Variants of a Minibinder Against a Glyoxalase-like Protein

The surface covered by the binder was formed mainly by two helices and their neighbouring loops, with aromatic and aliphatic side chains lying among charged ones. It belonged to a glyoxalase-like domain-containing protein from Betaproteobacteria. All structures and binding effects described here were computed rather than measured.

Target sequence: MLINMTTPSPTGFVIYALELHTVARFYARVLLAKIVHADATHQILAWDAGELVVHAIPPEYARGIQIQTPPVPREEQAIKPWFKVKHLLDARWTTEFCGGVVCGEVWSGDGYKALDVCDPEGNVVQLREHDH

Starting binder, 79 residues forming a leading loop and two helices: SSLEDPRWFAALPDIEPTPEELRMVADTDAAFEELYRLLLALYRQGGDDPELRRQIERAKRDAGRKARRFVRRVKRRAR

The first design carried Lys60→Tyr/Ala67→Asn in the binder's second helix. Lys60 had formed a salt bridge with target Asp90 and lain against Trp93, while Ala67 had touched target Phe97. Put simply, the pair was predicted to make the binder stick far less tightly. The model could not place the variant reliably; a lost charge pair and a polar amide beside an aromatic ring were both plausible causes.

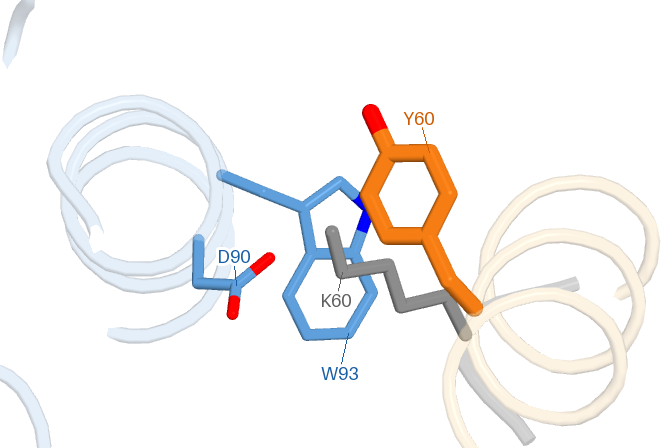
Lys60→Tyr beside target Asp90 and Trp93, with the old side chain gray, the new one orange and target residues blue. Throughout, dashed lines are the polar contacts of just the one model drawn; the discussion ignores those that don't recur across predictions.

Leu39→Thr/Ala67→Phe altered a first-helix leucine that rested on target Leu32 and Asp90, along with the alanine facing Phe97. Predicted binding deteriorated sharply against the running best, still the starting design. No dependable arrangement emerged. Threonine may have been too short and polar, or phenylalanine too bulky.

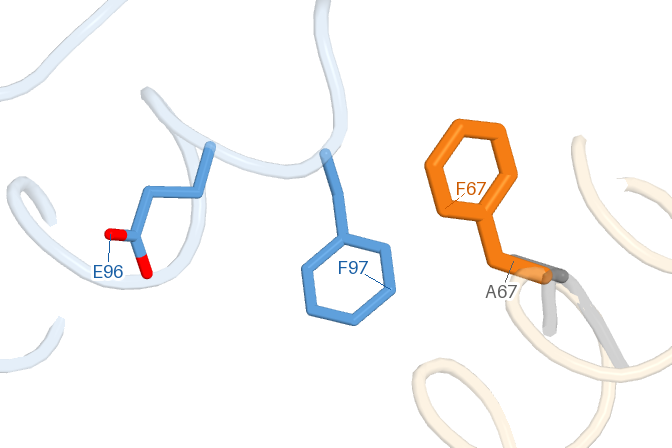
Ala67→Phe, laid onto the earlier pose, near target Glu96 and Phe97.

Asp29→Leu replaced a first-helix residue that only grazed target Arg29. The consequence was much weaker modelled binding. The variant's position was uncertain, but the loss suggested that a negative charge near this arginine mattered even with little direct contact.

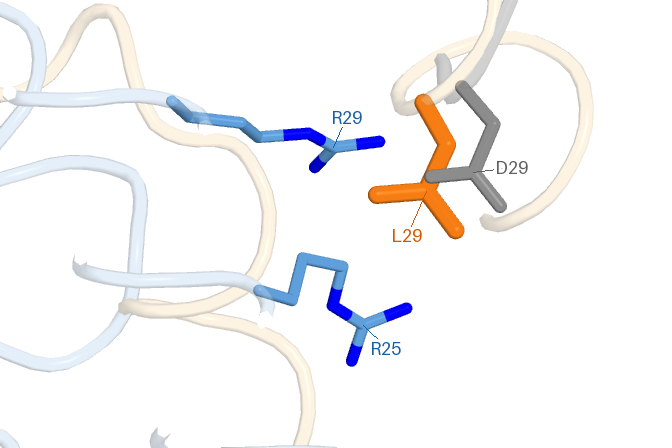
Asp29→Leu, laid onto the earlier pose, near target Arg25 and Arg29.

Arg53→Ser/Ala67→Trp changed another second-helix salt-bridge partner of target Asp90, together with the contact to Phe97. This binder was expected to hold far less tightly. It found no convincing placement, perhaps because serine could not replace the charge or because the large indole did not fit.

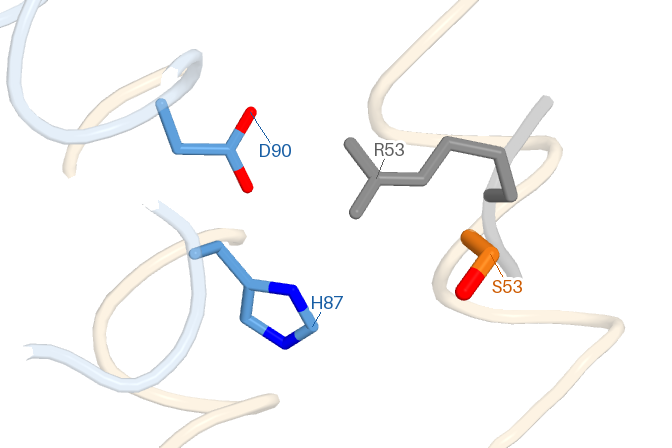
Arg53→Ser beside target His87 and Asp90.

Arg53→Thr changed the same partner of target Asp90 on its own. Against the running best, predicted binding declined. The complex was poorly defined, consistent with a short, neutral side chain being unable to pair with the carboxylate.

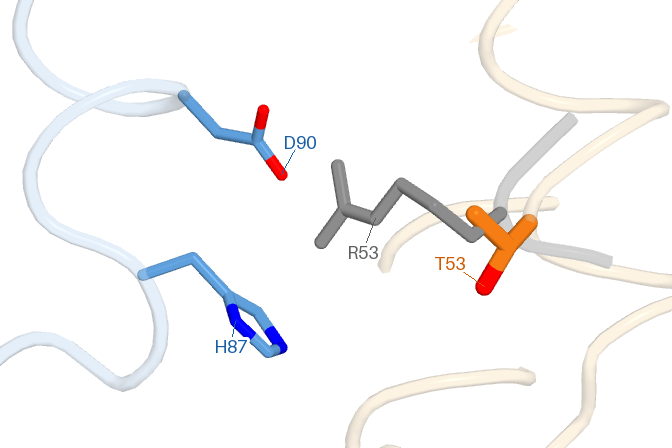
Arg53→Thr beside target His87 and Asp90.

Phe32→Tyr/Arg53→Tyr involved the first-helix ring lying against target Trp93 and Phe97, as well as the bridge to Asp90. The computed result was weaker binding, with no reliable pose. Since replacing Arg53 alone had cost about as much, no separate penalty could be assigned to the added hydroxyl at position 32.

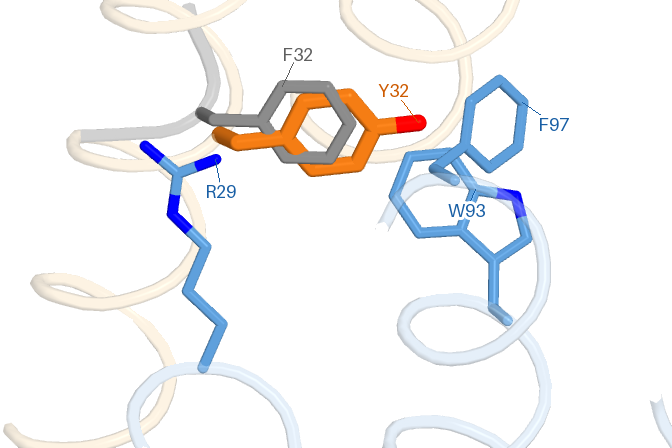
Phe32→Tyr, laid onto the earlier pose, near target Arg29, Trp93 and Phe97.

Phe32→Asn/Lys60→Ile exchanged two residues that both leaned on target Trp93. In short, the binder was predicted to stick far more weakly. Its placement was unresolved, and the loss of aromatic packing, of the lysine's bridge to target Asp90, or of both could have been responsible.

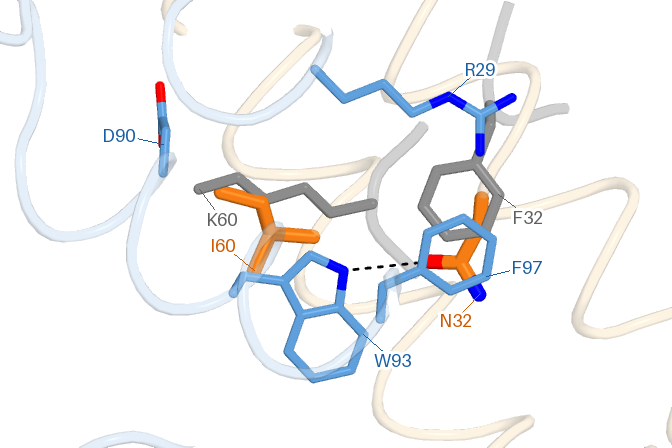
Phe32→Asn/Lys60→Ile among target Arg29, Asp90, Trp93 and Phe97.

Lys60→Arg put a different basic residue against target Asp90 and Trp93. Modelled binding fell far below that of the running best, and no trustworthy pose remained. Positive charge alone was apparently insufficient: the broad guanidinium group may not have fitted where the slimmer lysine did.

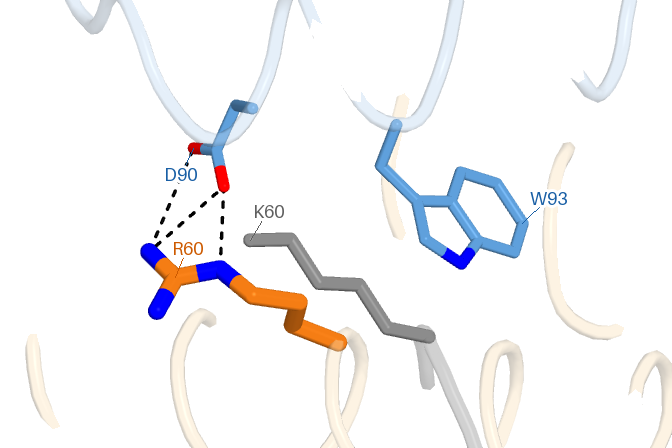
Lys60→Arg beside target Asp90 and Trp93.

Ala67→Ile enlarged the side chain touching target Phe97. The predicted effect was a large improvement in binding, and this design became the running best. Ile67 kept the contact with Phe97, while binder Phe32 gained one with target Cys98. A medium-sized aliphatic group probably filled the space beside the ring better than a methyl group had.

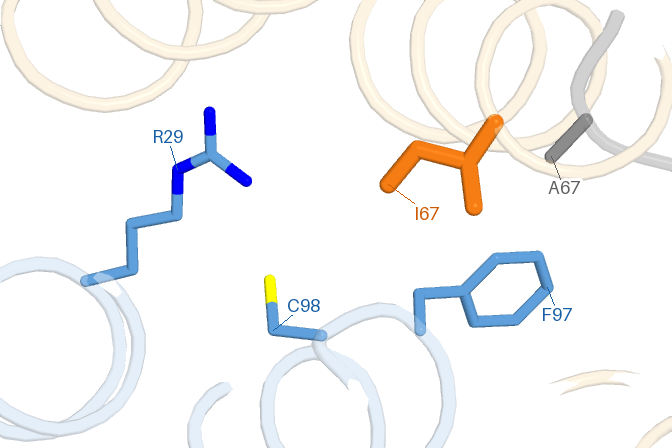
Ala67→Ile beside target Arg29, Phe97 and Cys98.

With Ile67 carried forward, Arg7→Phe/Asp29→Glu changed a loop residue touching target Pro70 and the aspartate that now formed a salt bridge with target Arg29. The binder was expected to stick much as before, and the pair was not kept. Phe7 met target Phe97, and Glu29 paired with both Arg25 and Arg29 of the target. Either acid seemed acceptable at position 29, although the new contacts brought no net gain.

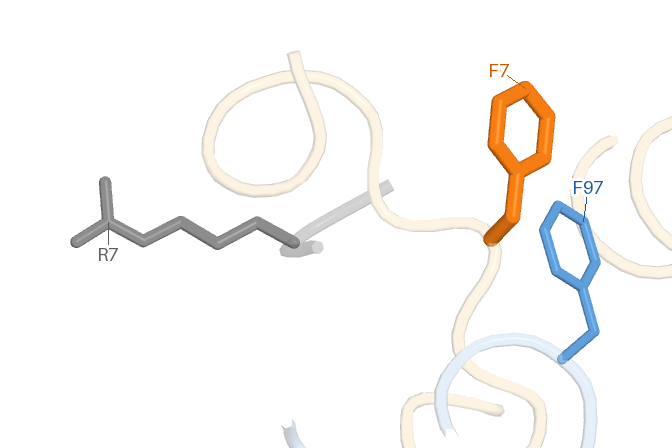
Arg7→Phe near target Phe97, with the old binder laid onto the new pose.

Pro6→Ala/Arg53→Ala replaced a loop proline resting on target Val101 and the arginine paired with Asp90. Predicted binding deteriorated greatly relative to the running best. The binder shifted, bringing its Ala6 against target Phe97 and its Ala10 against target Cys98, while Ala53 had no lasting partner. These small contacts apparently could not make up for the salt bridge, though losing proline's rigidity may also have mattered.

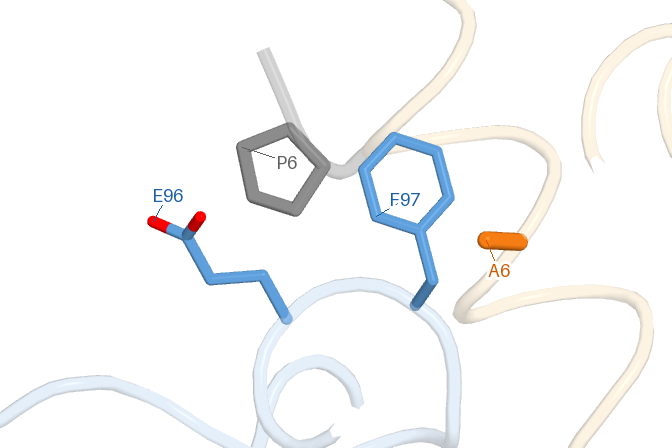
Pro6→Ala near target Glu96 and Phe97, with the old binder laid onto the new pose.

Asp29→Asn/Arg68→Leu altered the partner of target Arg29 and a second-helix arginine lying against target Phe97. The consequence in the model was far weaker binding, without a settled pose. Asparagine resembles aspartate but lacks its charge, which again suggested a need for an acid, although the effect of Leu68 could not be separated.

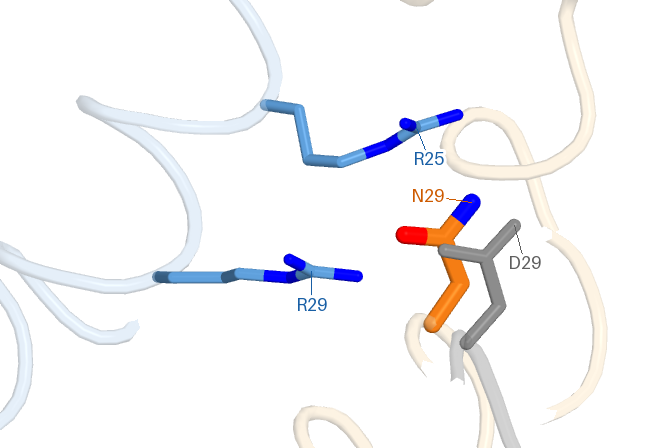
Asp29→Asn, laid onto the earlier pose, near target Arg25 and Arg29.

Ala10→Tyr/Arg53→Glu changed a loop contact with target Pro70 and the bridge to Asp90. Put simply, the predicted hold was far looser. The variant could not be positioned with confidence. Glu53 would probably have repelled target Asp90, which already had binder Glu57 nearby; the tyrosine's share remained unknown.

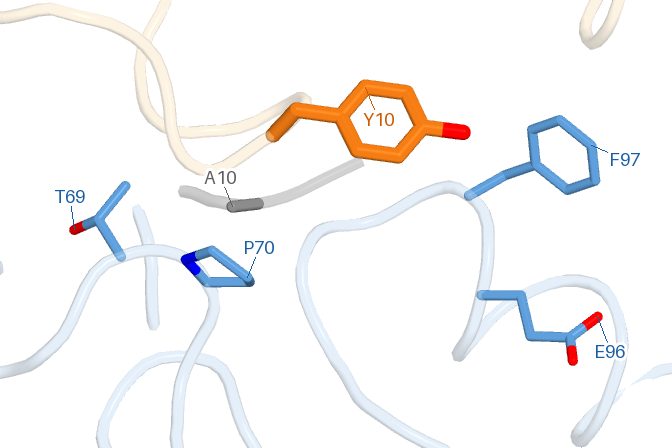
Ala10→Tyr near target Thr69, Pro70, Glu96 and Phe97.

Leu12→Asp/Tyr36→Gln replaced a loop residue with no stable target contact and a first-helix tyrosine lying on target Leu32. Computed binding improved greatly over the running best, and both mutations were carried forward. In a shifted pose, Gln36 still touched Leu32 and also formed hydrogen bonds to the backbone of target Leu32 and Ala33, whereas Asp12 only brushed target Glu19. The glutamine amide, able to donate and accept hydrogen bonds, offered the likelier explanation, but neither mutation was tested alone.

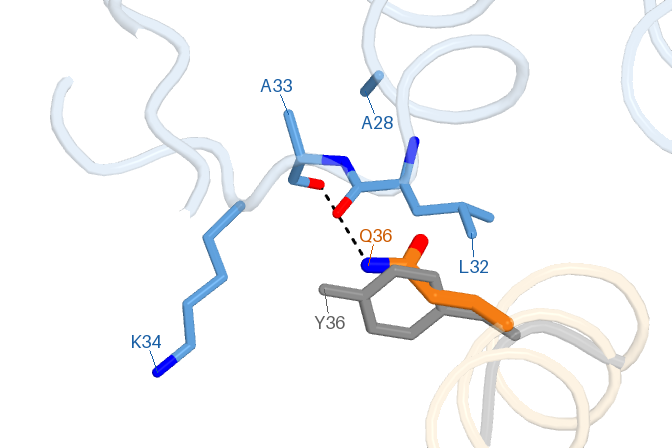
Tyr36→Gln beside target Ala28, Leu32, Ala33 and Lys34.

Glu4→Leu/Lys60→Glu combined a loop position free of steady contacts with the lysine on target Asp90 and Trp93. The result was a steep drop in predicted binding. The binder adopted a different pose, with Glu60 against target Leu32 and paired with Lys86, while Leu4 remained unengaged. Repulsion from target Asp90 may have driven the rearrangement.

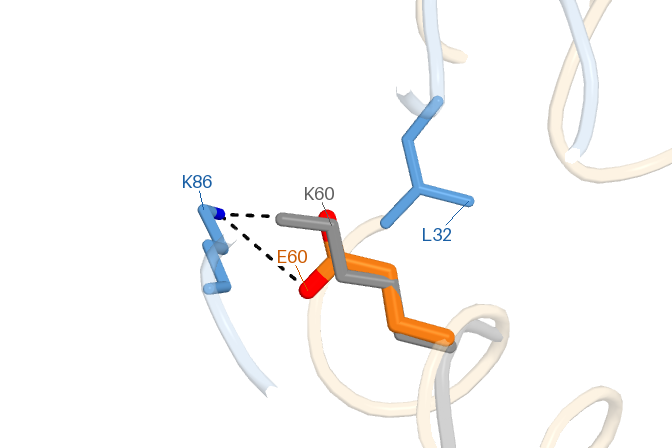
Lys60→Glu near target Leu32 and Lys86, with the old binder laid onto the new pose.

Arg7→Val/Phe9→Ile changed two loop residues, the first now in a salt bridge with target Glu19 and the second just reaching target Thr22. The binder was predicted to stick about as tightly as before, so the running best stood. The pose shifted, Val7 skimmed target His21, Thr22 and Arg25, and Ile9 made no persistent contact. The loop's salt bridge therefore seemed dispensable.

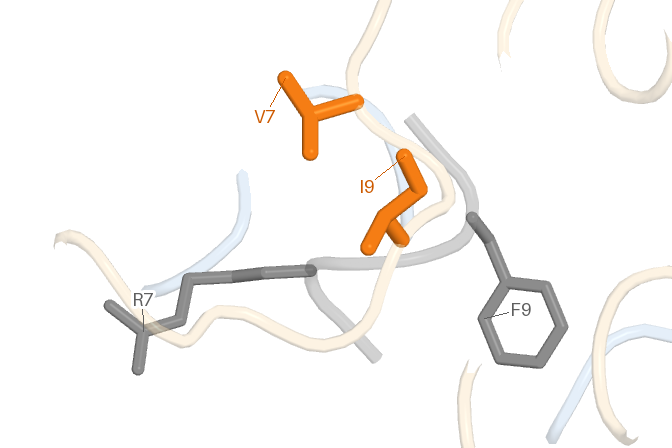
Arg7→Val/Phe9→Ile, with the old binder laid onto the new pose.

Pro6→Ala, this time alone, replaced a proline in glancing contact with target Thr69. Modelled binding held steady against the running best, which was retained. Ala6 had no regular partner. This tolerance suggested that the earlier Pro6→Ala/Arg53→Ala loss came mainly from position 53, although the background had since changed.

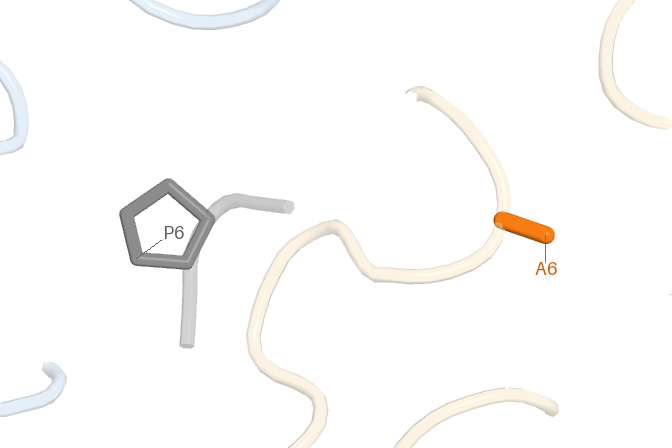
Pro6→Ala, with the old binder laid onto the new pose.

Arg7→Glu/Gln36→Tyr altered the partner of target Glu19 and the amide bonded to the backbone of target Leu32 and Ala33. The predicted consequence was weaker binding. The binder moved, placing its Glu7 on target His21 and its Trp8 on target Arg25. Tyr36 lay against target Arg29 and Leu32 and hydrogen-bonded to the Arg29 backbone instead. Since Val7 had been tolerated, losing glutamine was a plausible cause, though an acid near target Glu19 could have contributed.

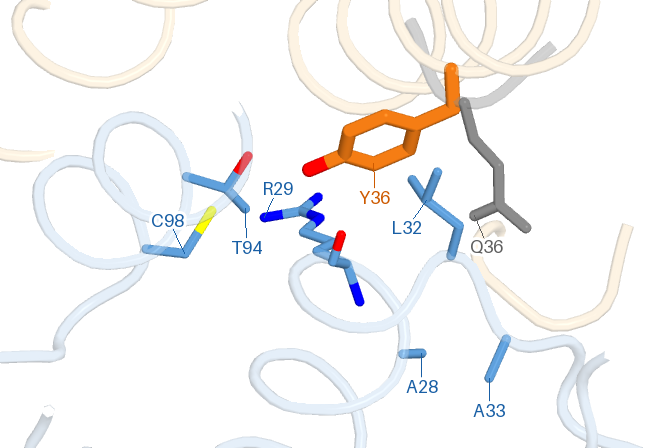
Gln36→Tyr near target Ala28, Arg29, Leu32, Ala33, Thr94 and Cys98.

Gln36→Ile changed only the residue bonded to target Leu32 and Ala33. Put simply, the binder was expected to stick far less tightly. No reliable complex was obtained. Isoleucine's side chain cannot form hydrogen bonds, which supported a role for the amide, although its branched shape may also have fitted poorly.

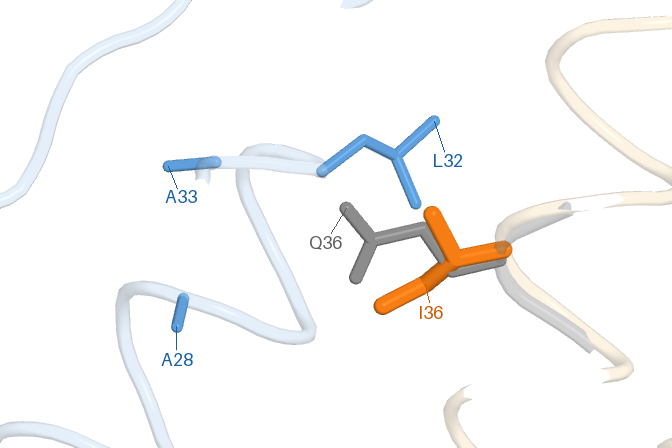
Gln36→Ile, laid onto the earlier pose, near target Ala28, Leu32 and Ala33.

The best design overall carried Leu12→Asp/Tyr36→Gln/Ala67→Ile. It was predicted to bind far better than the start, and its interface was modelled with confidence.

Final sequence: SSLEDPRWFAADPDIEPTPEELRMVADTDAAFEELQRLLLALYRQGGDDPELRRQIERAKRDAGRKIRRFVRRVKRRAR

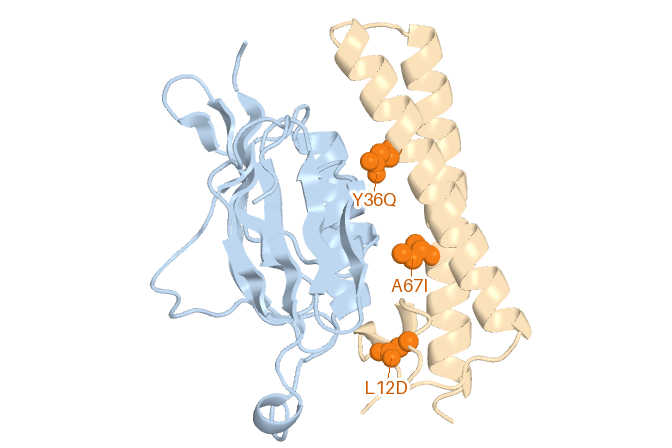
The final complex, with the target pale blue, the binder pale orange and side chains differing from the start as orange spheres.

Taken together, the predictions favored an interface carried by the binder's two helices. On the hydrophobic side, they favored isoleucine at position 67 against target Phe97 and Cys98. Binder Phe32 and Leu35 covered target Trp93, and binder Leu39, Leu40 and Tyr43 gathered around target Leu32, though none of these was varied alone. On the polar side, they favored Arg53 and specifically lysine at position 60 opposite target Asp90, an acid at position 29 facing target Arg25 and Arg29, and glutamine at position 36 to bond with the backbone of target Leu32 and Ala33. Binder loop positions 6, 7 and 9 appeared comparatively tolerant.

The predictions disfavored removing or reversing the charges at binder positions 29, 53 and 60, and placing isoleucine at position 36. Less certainly, because other mutations accompanied them, they also disfavored aromatic or polar side chains at position 67 and small polar ones at positions 32 and 39.